The target is tRNA (N6-threonylcarbamoyladenosine(37)-N6)-methyltransferase TrmO from Desulforhopalus sp. IMCC35007.

Target sequence: MERPQLDIIGVVHDDIKHRKDAPKNYSESRHTGVLEIYSQYTEGIRDIVAGQTIVVLFWFHKSARDVLTVYPRGDQSKGLRGVFSTRSPARPNPIAISELEVCSVEGNFLKVVGLDVLDGTPIVDIKKKID

Starting antibody Fv, numbered sequentially along each chain: VH: QVQLVQSGAEVKKPGASVKVSCKASGYNLTKYGISWVRQAPGQGLEWMGVIFLFSLTKYAQKLQGRVTMTTDTSTSTAYMELRSLRSDDTAVYYCARRDPNQLDVWGQGTTVTVSS VL: DIQMTQSPSSLSASVGDRVTITCRASEDIDNSLSWYQQKPGKAPKLLIYAADKLQTGVPSRFSGSGSGTDFTLTISSLQPEDFATYYCQQNFPKSTFGQGTKLEIK

Predicted starting complex, target first:
Amino acid sequence: MERPQLDIIGVVHDDIKHRKDAPKNYSESRHTGVLEIYSQYTEGIRDIVAGQTIVVLFWFHKSARDVLTVYPRGDQSKGLRGVFSTRSPARPNPIAISELEVCSVEGNFLKVVGLDVLDGTPIVDIKKKID
Amino acid sequence: QVQLVQSGAEVKKPGASVKVSCKASGYNLTKYGISWVRQAPGQGLEWMGVIFLFSLTKYAQKLQGRVTMTTDTSTSTAYMELRSLRSDDTAVYYCARRDPNQLDVWGQGTTVTVSS
Amino acid sequence: DIQMTQSPSSLSASVGDRVTITCRASEDIDNSLSWYQQKPGKAPKLLIYAADKLQTGVPSRFSGSGSGTDFTLTISSLQPEDFATYYCQQNFPKSTFGQGTKLEIK
């Protein structure tokens, strides 16, 4: 079977330049930023409006891909966890996930709150949050 | 037809500033970033920066502090201002549409000459 | 900033030749790379995007390959109109170009 290929649909713009400056997860973050969605995907965001929470998937191409266990949030006191019981991007397919609140939508740009990823991080998908 | 039309040639003295305009037509300026690229005589392409909606900008490190990029969506025009000009800023300055992340449509170029 | 290094800086080739130009990134850029052609006195023209995808209207003799740090532009059968300078560009939002490769037809 051929390996699946992801299309990058957009990119993150924020003021987080280094991993140590990033919030530990999106649930703790007050950081605002902008999701740029590339113009060929405009129809895909047509129904996204301010006030919604969206689920965004990122590609962490530099993340370790041969890792199957991590300490949750780096806390060794909690013991090792299998990566598939975590949201760690250190995993065979380094996809990260965040739940972001949409503040405004203008053109192909979404202002959001809750960012916990570096400036320039690629976006590979956006999904509806299921209540 | 998608088109970028730039302002005319400029001659400046060292220490002055220059502001080049780039008028977009045939598409919605709010959907794309606009990159600025310059080329000194006989030299290669040098990426200067990009501007997106919300005045979101990224600049080449070497130009940080000397360059400002803006847009006016009501006139569909992007601007690049380079301050504290030096003779090695003599170049052709291009604007280009970023779609999705490559530069698919280019302006005709604006020659800026910096001389005493 | 990510450095892009092209090789060779110039080359001469005959009509009908297969030509390869390489571009190396100083760090992993996945497939975020494009190739441009520039003729004297003209703005650059996009040839290849996403490392290996052909822009609309570009002849099929042009192709791109590579991922990560090493990328190649190939012209399978050189034509007289291919005399130009070729640039690679890494396409992260904070972007950079290679220094260029001048192709002379002889």

All structures and binding outcomes here were computed, and none was measured.

## Design 1

Heavy L53→P changed a CDR-H2 residue lying against target E106 and F109, and heavy P100→D a CDR-H3 residue against target Y38. Computed binding rose sharply, and this became the running best.

Heavy P53 kept only F109. Heavy D100 retained Y38 and hydrogen-bonded to the side chain and backbone of target S39, perhaps outweighing its closeness to acidic target E36. Heavy F54 also reached target S104 and V105, while heavy Y32 and light D28 lost hydrogen bonds. Neither mutation could be credited alone.

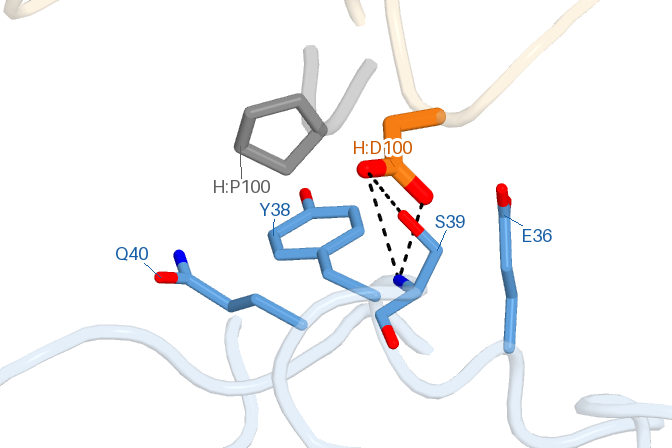
Heavy P100→D beside target E36, Y38, S39 and Q40, with the old side chain gray, the new one orange and target residues blue. Throughout, dashed lines are the polar contacts of just the one model drawn; some don't hold up in repeat predictions, and the text doesn't count them.

## Design 2

Heavy L56→F and heavy K58→Q both fell in CDR-H2. The leucine had touched target H13 and V34, and the lysine had hydrogen-bonded to H13 and formed a salt bridge with target D119. The pair was predicted to be neutral and was not kept.

Heavy F56 added target D14, while heavy Q58 held only a hydrogen bond to D119. The changes may have offset each other.

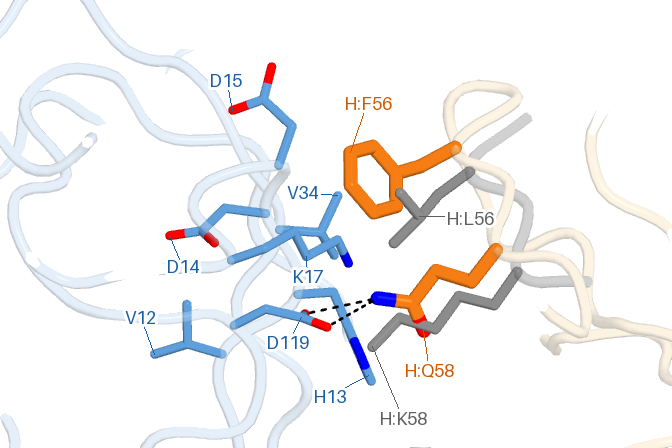
Heavy L56→F and K58→Q near target H13, D14, V34 and D119.

## Design 3

Heavy N101→R replaced a hydrogen-bond partner of target Y38, and light F92→G removed a CDR-L3 ring resting on target V11 and G120. Computed binding hardly moved, so the running best stood.

Heavy R101 lay against Y38, and light G92 made no lasting contact. The ring may have contributed little, unless the arginine compensated.

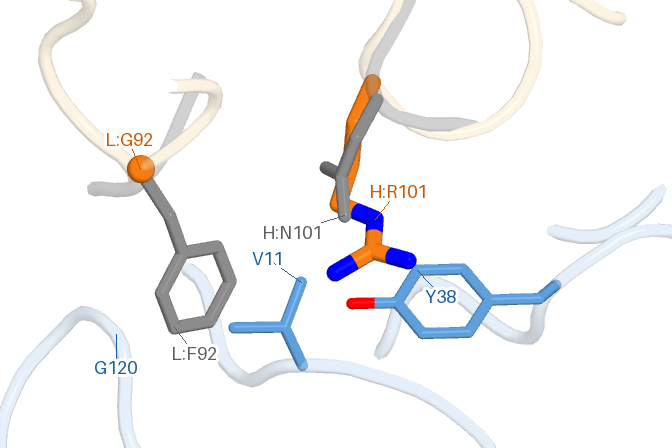
Light F92→G and heavy N101→R with target V11, Y38 and G120.

## Design 4

Heavy K31→H altered a CDR-H1 contact with target G107. Heavy F54→K replaced a ring nestled among target strand residues V34, S104, V105, E106, F109 and K111. By the model, this design was far less likely to bind, and it was discarded.

It could not be placed reliably on the target, so its contacts were unknown. Plausibly, a flexible, charged lysine could not replace a flat ring on this partly nonpolar patch, though the mutations were not separated.

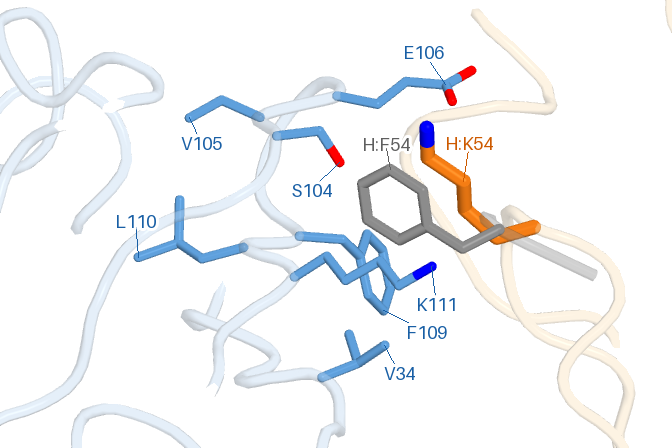
Heavy F54→K among target V34, E106, F109 and K111.

## Design 5

Heavy Y32→F took the hydroxyl from a residue that grazed target F109, and light F92→V shrank the contact with target V11 and G120. The predicted effect was neutral, and neither was retained.

Heavy F32 still grazed F109, while light V92 only brushed its neighbors. Again, the light-chain ring appeared dispensable.

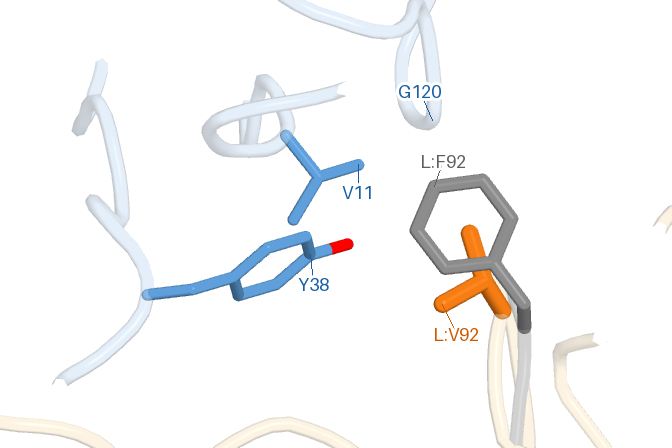
Light F92→V with target V11, Y38 and G120.

## Design 6

Heavy F54→R changed the ring on the target patch around V34 and F109, and heavy L56→N the leucine against target H13 and V34. The combination was predicted to be strongly deleterious and was dropped.

No trustworthy complex emerged. Both mutations made nonpolar side chains polar, which probably raised the cost of burying them against the strands.

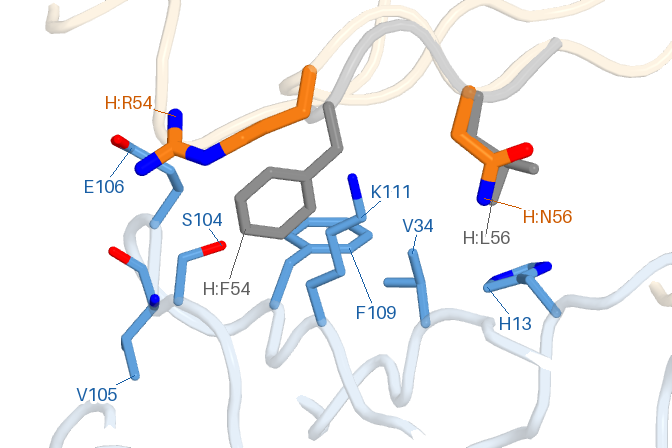
Heavy F54→R and L56→N, overlaid on the running best's pose, near target H13, V34, E106 and F109.

## Design 7

Heavy K58→S shortened the partner of target H13 and D119, and light F92→Y added a hydroxyl to the ring on target V11 and G120. Computed binding went down, leaving the running best in place.

Heavy S58 only skimmed target K17 and D119. Light Y92 kept its packing and hydrogen-bonded to the G120 backbone. Serine may have been too short, but a cost from the tyrosine could not be excluded.

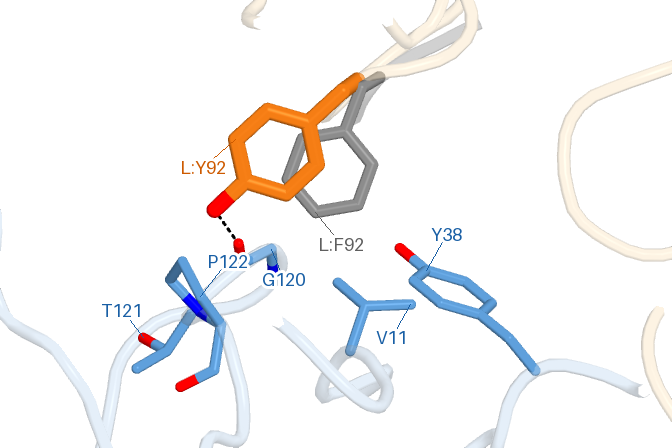
Light F92→Y beside target V11, Y38 and G120.

## Design 8

Heavy K31→H returned, at the contact with target G107, alongside heavy D99→M, where the aspartate had only brushed target S39. The pair was expected to help and became the running best.

Heavy H31 lay against both target E106 and G107, while heavy M99 remained marginal. Light E27 lost its salt bridge to target K62. The broader histidine contact, or one less acid near target E36, might explain the gain. Histidine's tolerance here pointed to heavy F54→K as the problem in design 4.

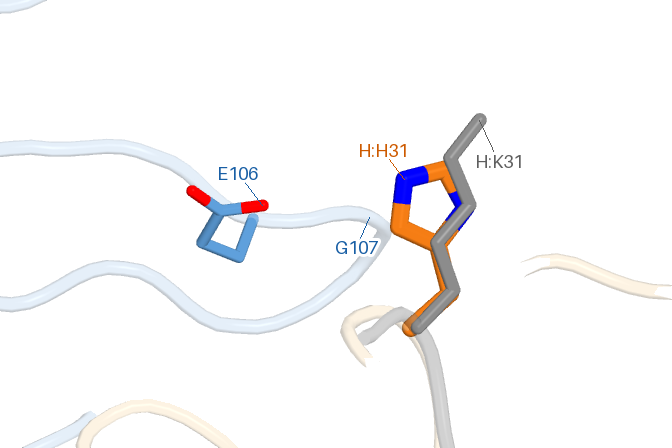
Heavy K31→H against target E106 and G107.

## Design 9

Heavy L56→V trimmed the contact with target H13 and V34, and heavy K58→L removed the amine that bonded to target H13 and D119. By the model, binding was about as likely as before, and the running best stayed.

Heavy V56 preserved both contacts, whereas heavy L58 merely grazed D119. The salt bridge thus seemed optional.

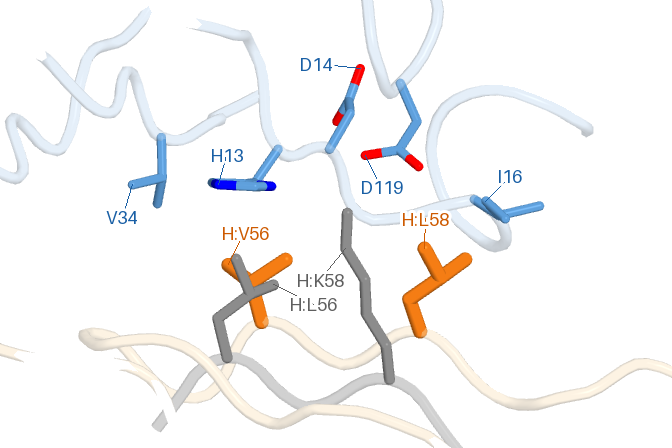
Heavy L56→V and K58→L near target H13, V34 and D119.

## Design 10

Heavy H31→T replaced the ring against target E106 and G107, and heavy P53→E the proline on target F109. Computed binding fell steeply, and both were rejected.

Heavy T31 only brushed target N108 and F109. Heavy E53 touched F109 but put its negative charge beside E106, which lost its hydrogen bond from heavy T30. Repulsion was a likely cause, possibly compounded by losing the histidine.

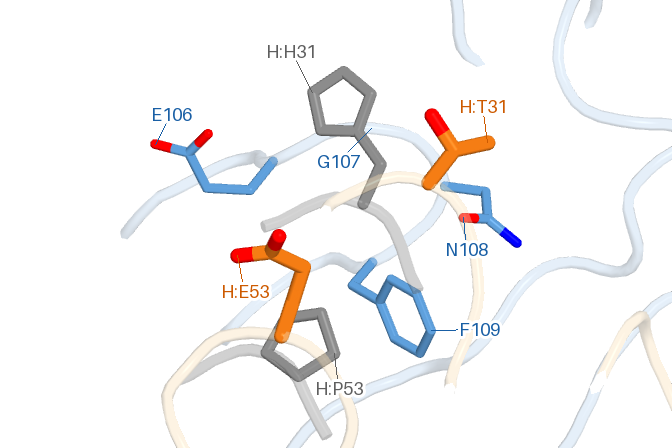
Heavy P53→E and H31→T near target E106, G107, N108 and F109.

## Design 11

Heavy G33→P changed a CDR-H1 residue without lasting target contact, and heavy M99→L one that skimmed target S39. This was predicted to be beneficial, and both were carried into a new running best.

Heavy P33 now met target F109, and heavy F54 added target L110; heavy L99 still only skimmed S39. Proline may have added nonpolar packing and stiffened the loop, though its effect was not isolated.

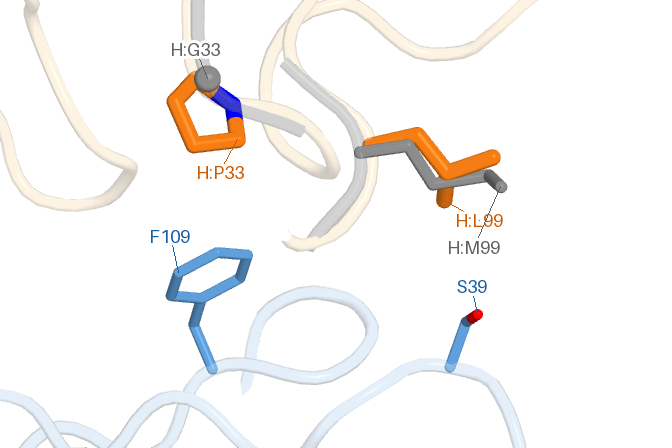
Heavy G33→P and M99→L with target F109 and S39.

## Design 12

Heavy T30→S altered a hydrogen-bond partner of target E106, and light Q55→H a CDR-L2 residue with no persistent contact. Computed binding stayed level, so neither was adopted.

Heavy S30 kept the bond, suggesting that the hydroxyl sufficed, and light H55 remained unengaged.

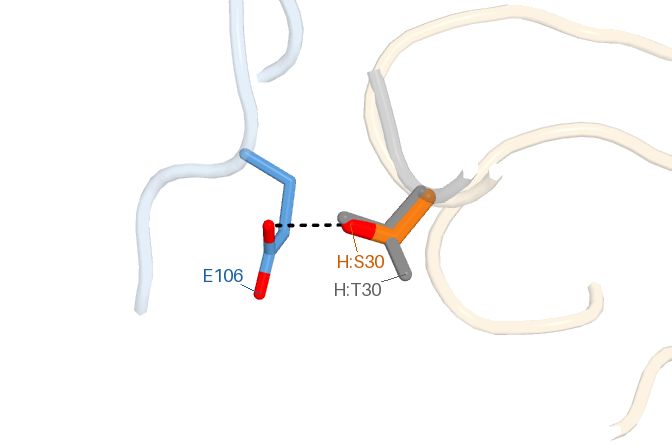
Heavy T30→S beside target E106.

## Design 13

Heavy H31→N changed the contact with target E106 and G107, and heavy F54→Q the ring spanning target V34, S104 to E106 and F109 to K111. These mutations were expected to hurt and were not kept.

Heavy N31 hydrogen-bonded to the G107 backbone. Heavy Q54 made backbone-mediated hydrogen bonds with E106 and F109, but its packing shrank to E106 and K111, and heavy T30 lost its bond to E106. The new polar contacts apparently did not repay the lost ring packing.

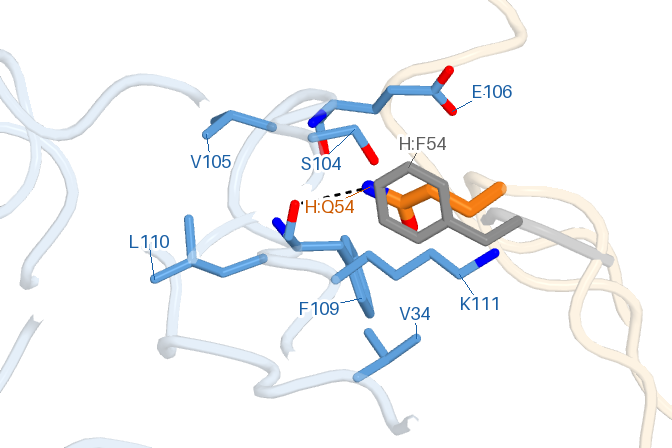
Heavy F54→Q among target V34, E106, F109 and K111.

## Design 14

Heavy T30→S, at the hydrogen bond to target E106, was paired with heavy N101→H, where asparagine now only grazed target Y38. The prediction was neutral, and the running best remained.

Heavy S30 again held its bond. Heavy H101 packed against Y38 and hydrogen-bonded to it, but the contacts did not explain why this brought no gain.

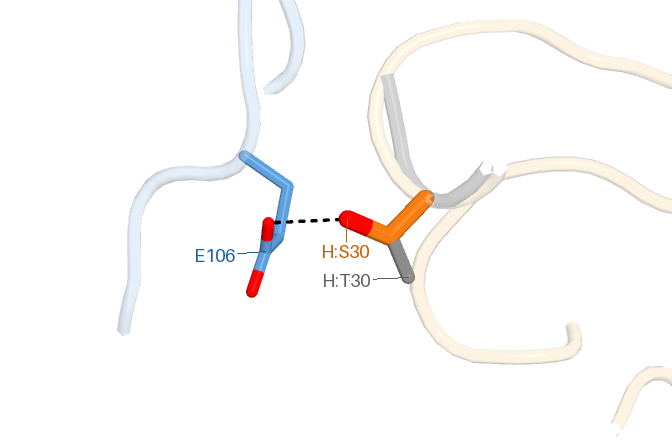
Heavy T30→S next to target E106.

## Design 15

Heavy N101→H, at the faint contact with target Y38, came with heavy Q102→R, at a position without stable target contact. Computed binding was essentially unchanged, and the pair was set aside.

Heavy H101 engaged Y38 as before. Heavy R102 found no partner, so its charge probably mattered little.

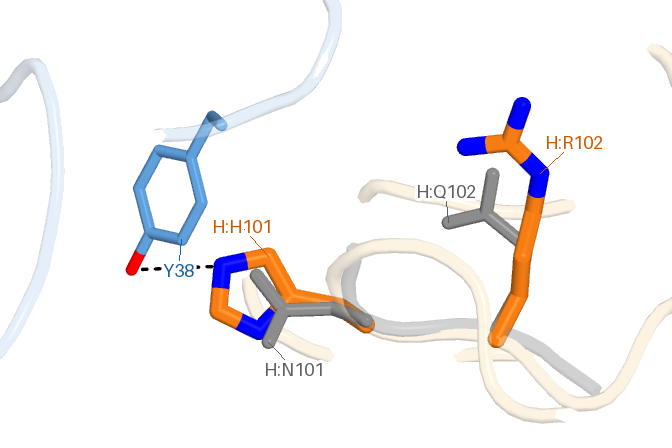
Heavy N101→H and Q102→R with target Y38.

## Design 16

Heavy N101→H, beside target Y38, was combined with light K94→Y, whose lysine had no consistent target contact. The pair was expected neither to help nor to hurt and was not carried forward.

Heavy H101 repeated its Y38 contacts, and light Y94 hydrogen-bonded to target K17. Such bonds may simply have replaced bonds to water.

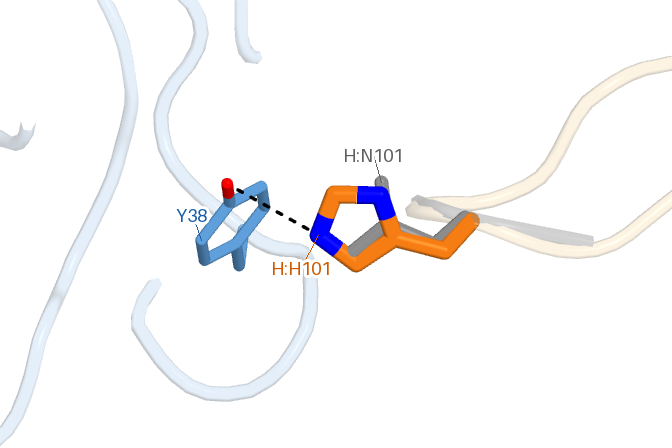
Heavy N101→H beside target Y38.

## What the predictions favor

Design 11 was the overall best, with a confidently modelled interface and predicted binding far above the start. It carried heavy K31→H, G33→P, L53→P, D99→L and P100→D, with the light chain unchanged.

Final sequence: VH: QVQLVQSGAEVKKPGASVKVSCKASGYNLTHYPISWVRQAPGQGLEWMGVIFPFSLTKYAQKLQGRVTMTTDTSTSTAYMELRSLRSDDTAVYYCARRLDNQLDVWGQGTTVTVSS VL: DIQMTQSPSSLSASVGDRVTITCRASEDIDNSLSWYQQKPGKAPKLLIYAADKLQTGVPSRFSGSGSGTDFTLTISSLQPEDFATYYCQQNFPKSTFGQGTKLEIK

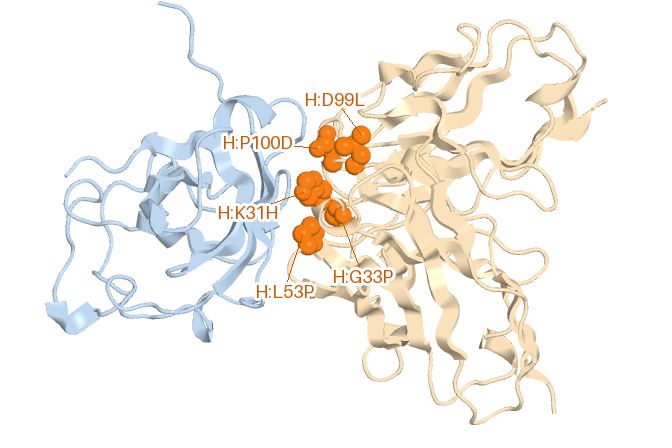
The final complex, with the target pale blue, the antibody pale orange and side chains differing from the start as orange spheres.

The predictions favored nonpolar heavy-chain packing on the target's strands: heavy F54 across the patch around target V34 and F109, and heavy P33, F52 and P53 against F109. Heavy position 56, on target H13 and V34, accepted leucine, valine or phenylalanine.

Polar contacts flanked this core. The favored design had a hydroxyl at heavy 30 and histidine at heavy 31 beside target E106, heavy R98 paired with target E36, and heavy D100 bonded to target S39. Heavy 58 tolerated lysine, glutamine or leucine, and light 92 tolerated smaller residues. Extra contacts with target Y38 or K17 brought no predicted gain.

Since mutations came in pairs, individual effects remained inferences. The predictions argued chiefly against charged or polar residues at heavy 54 and an acid at heavy 53 beside target E106, and more tentatively against asparagine at heavy 56 or the pairing of heavy S58 with light Y92.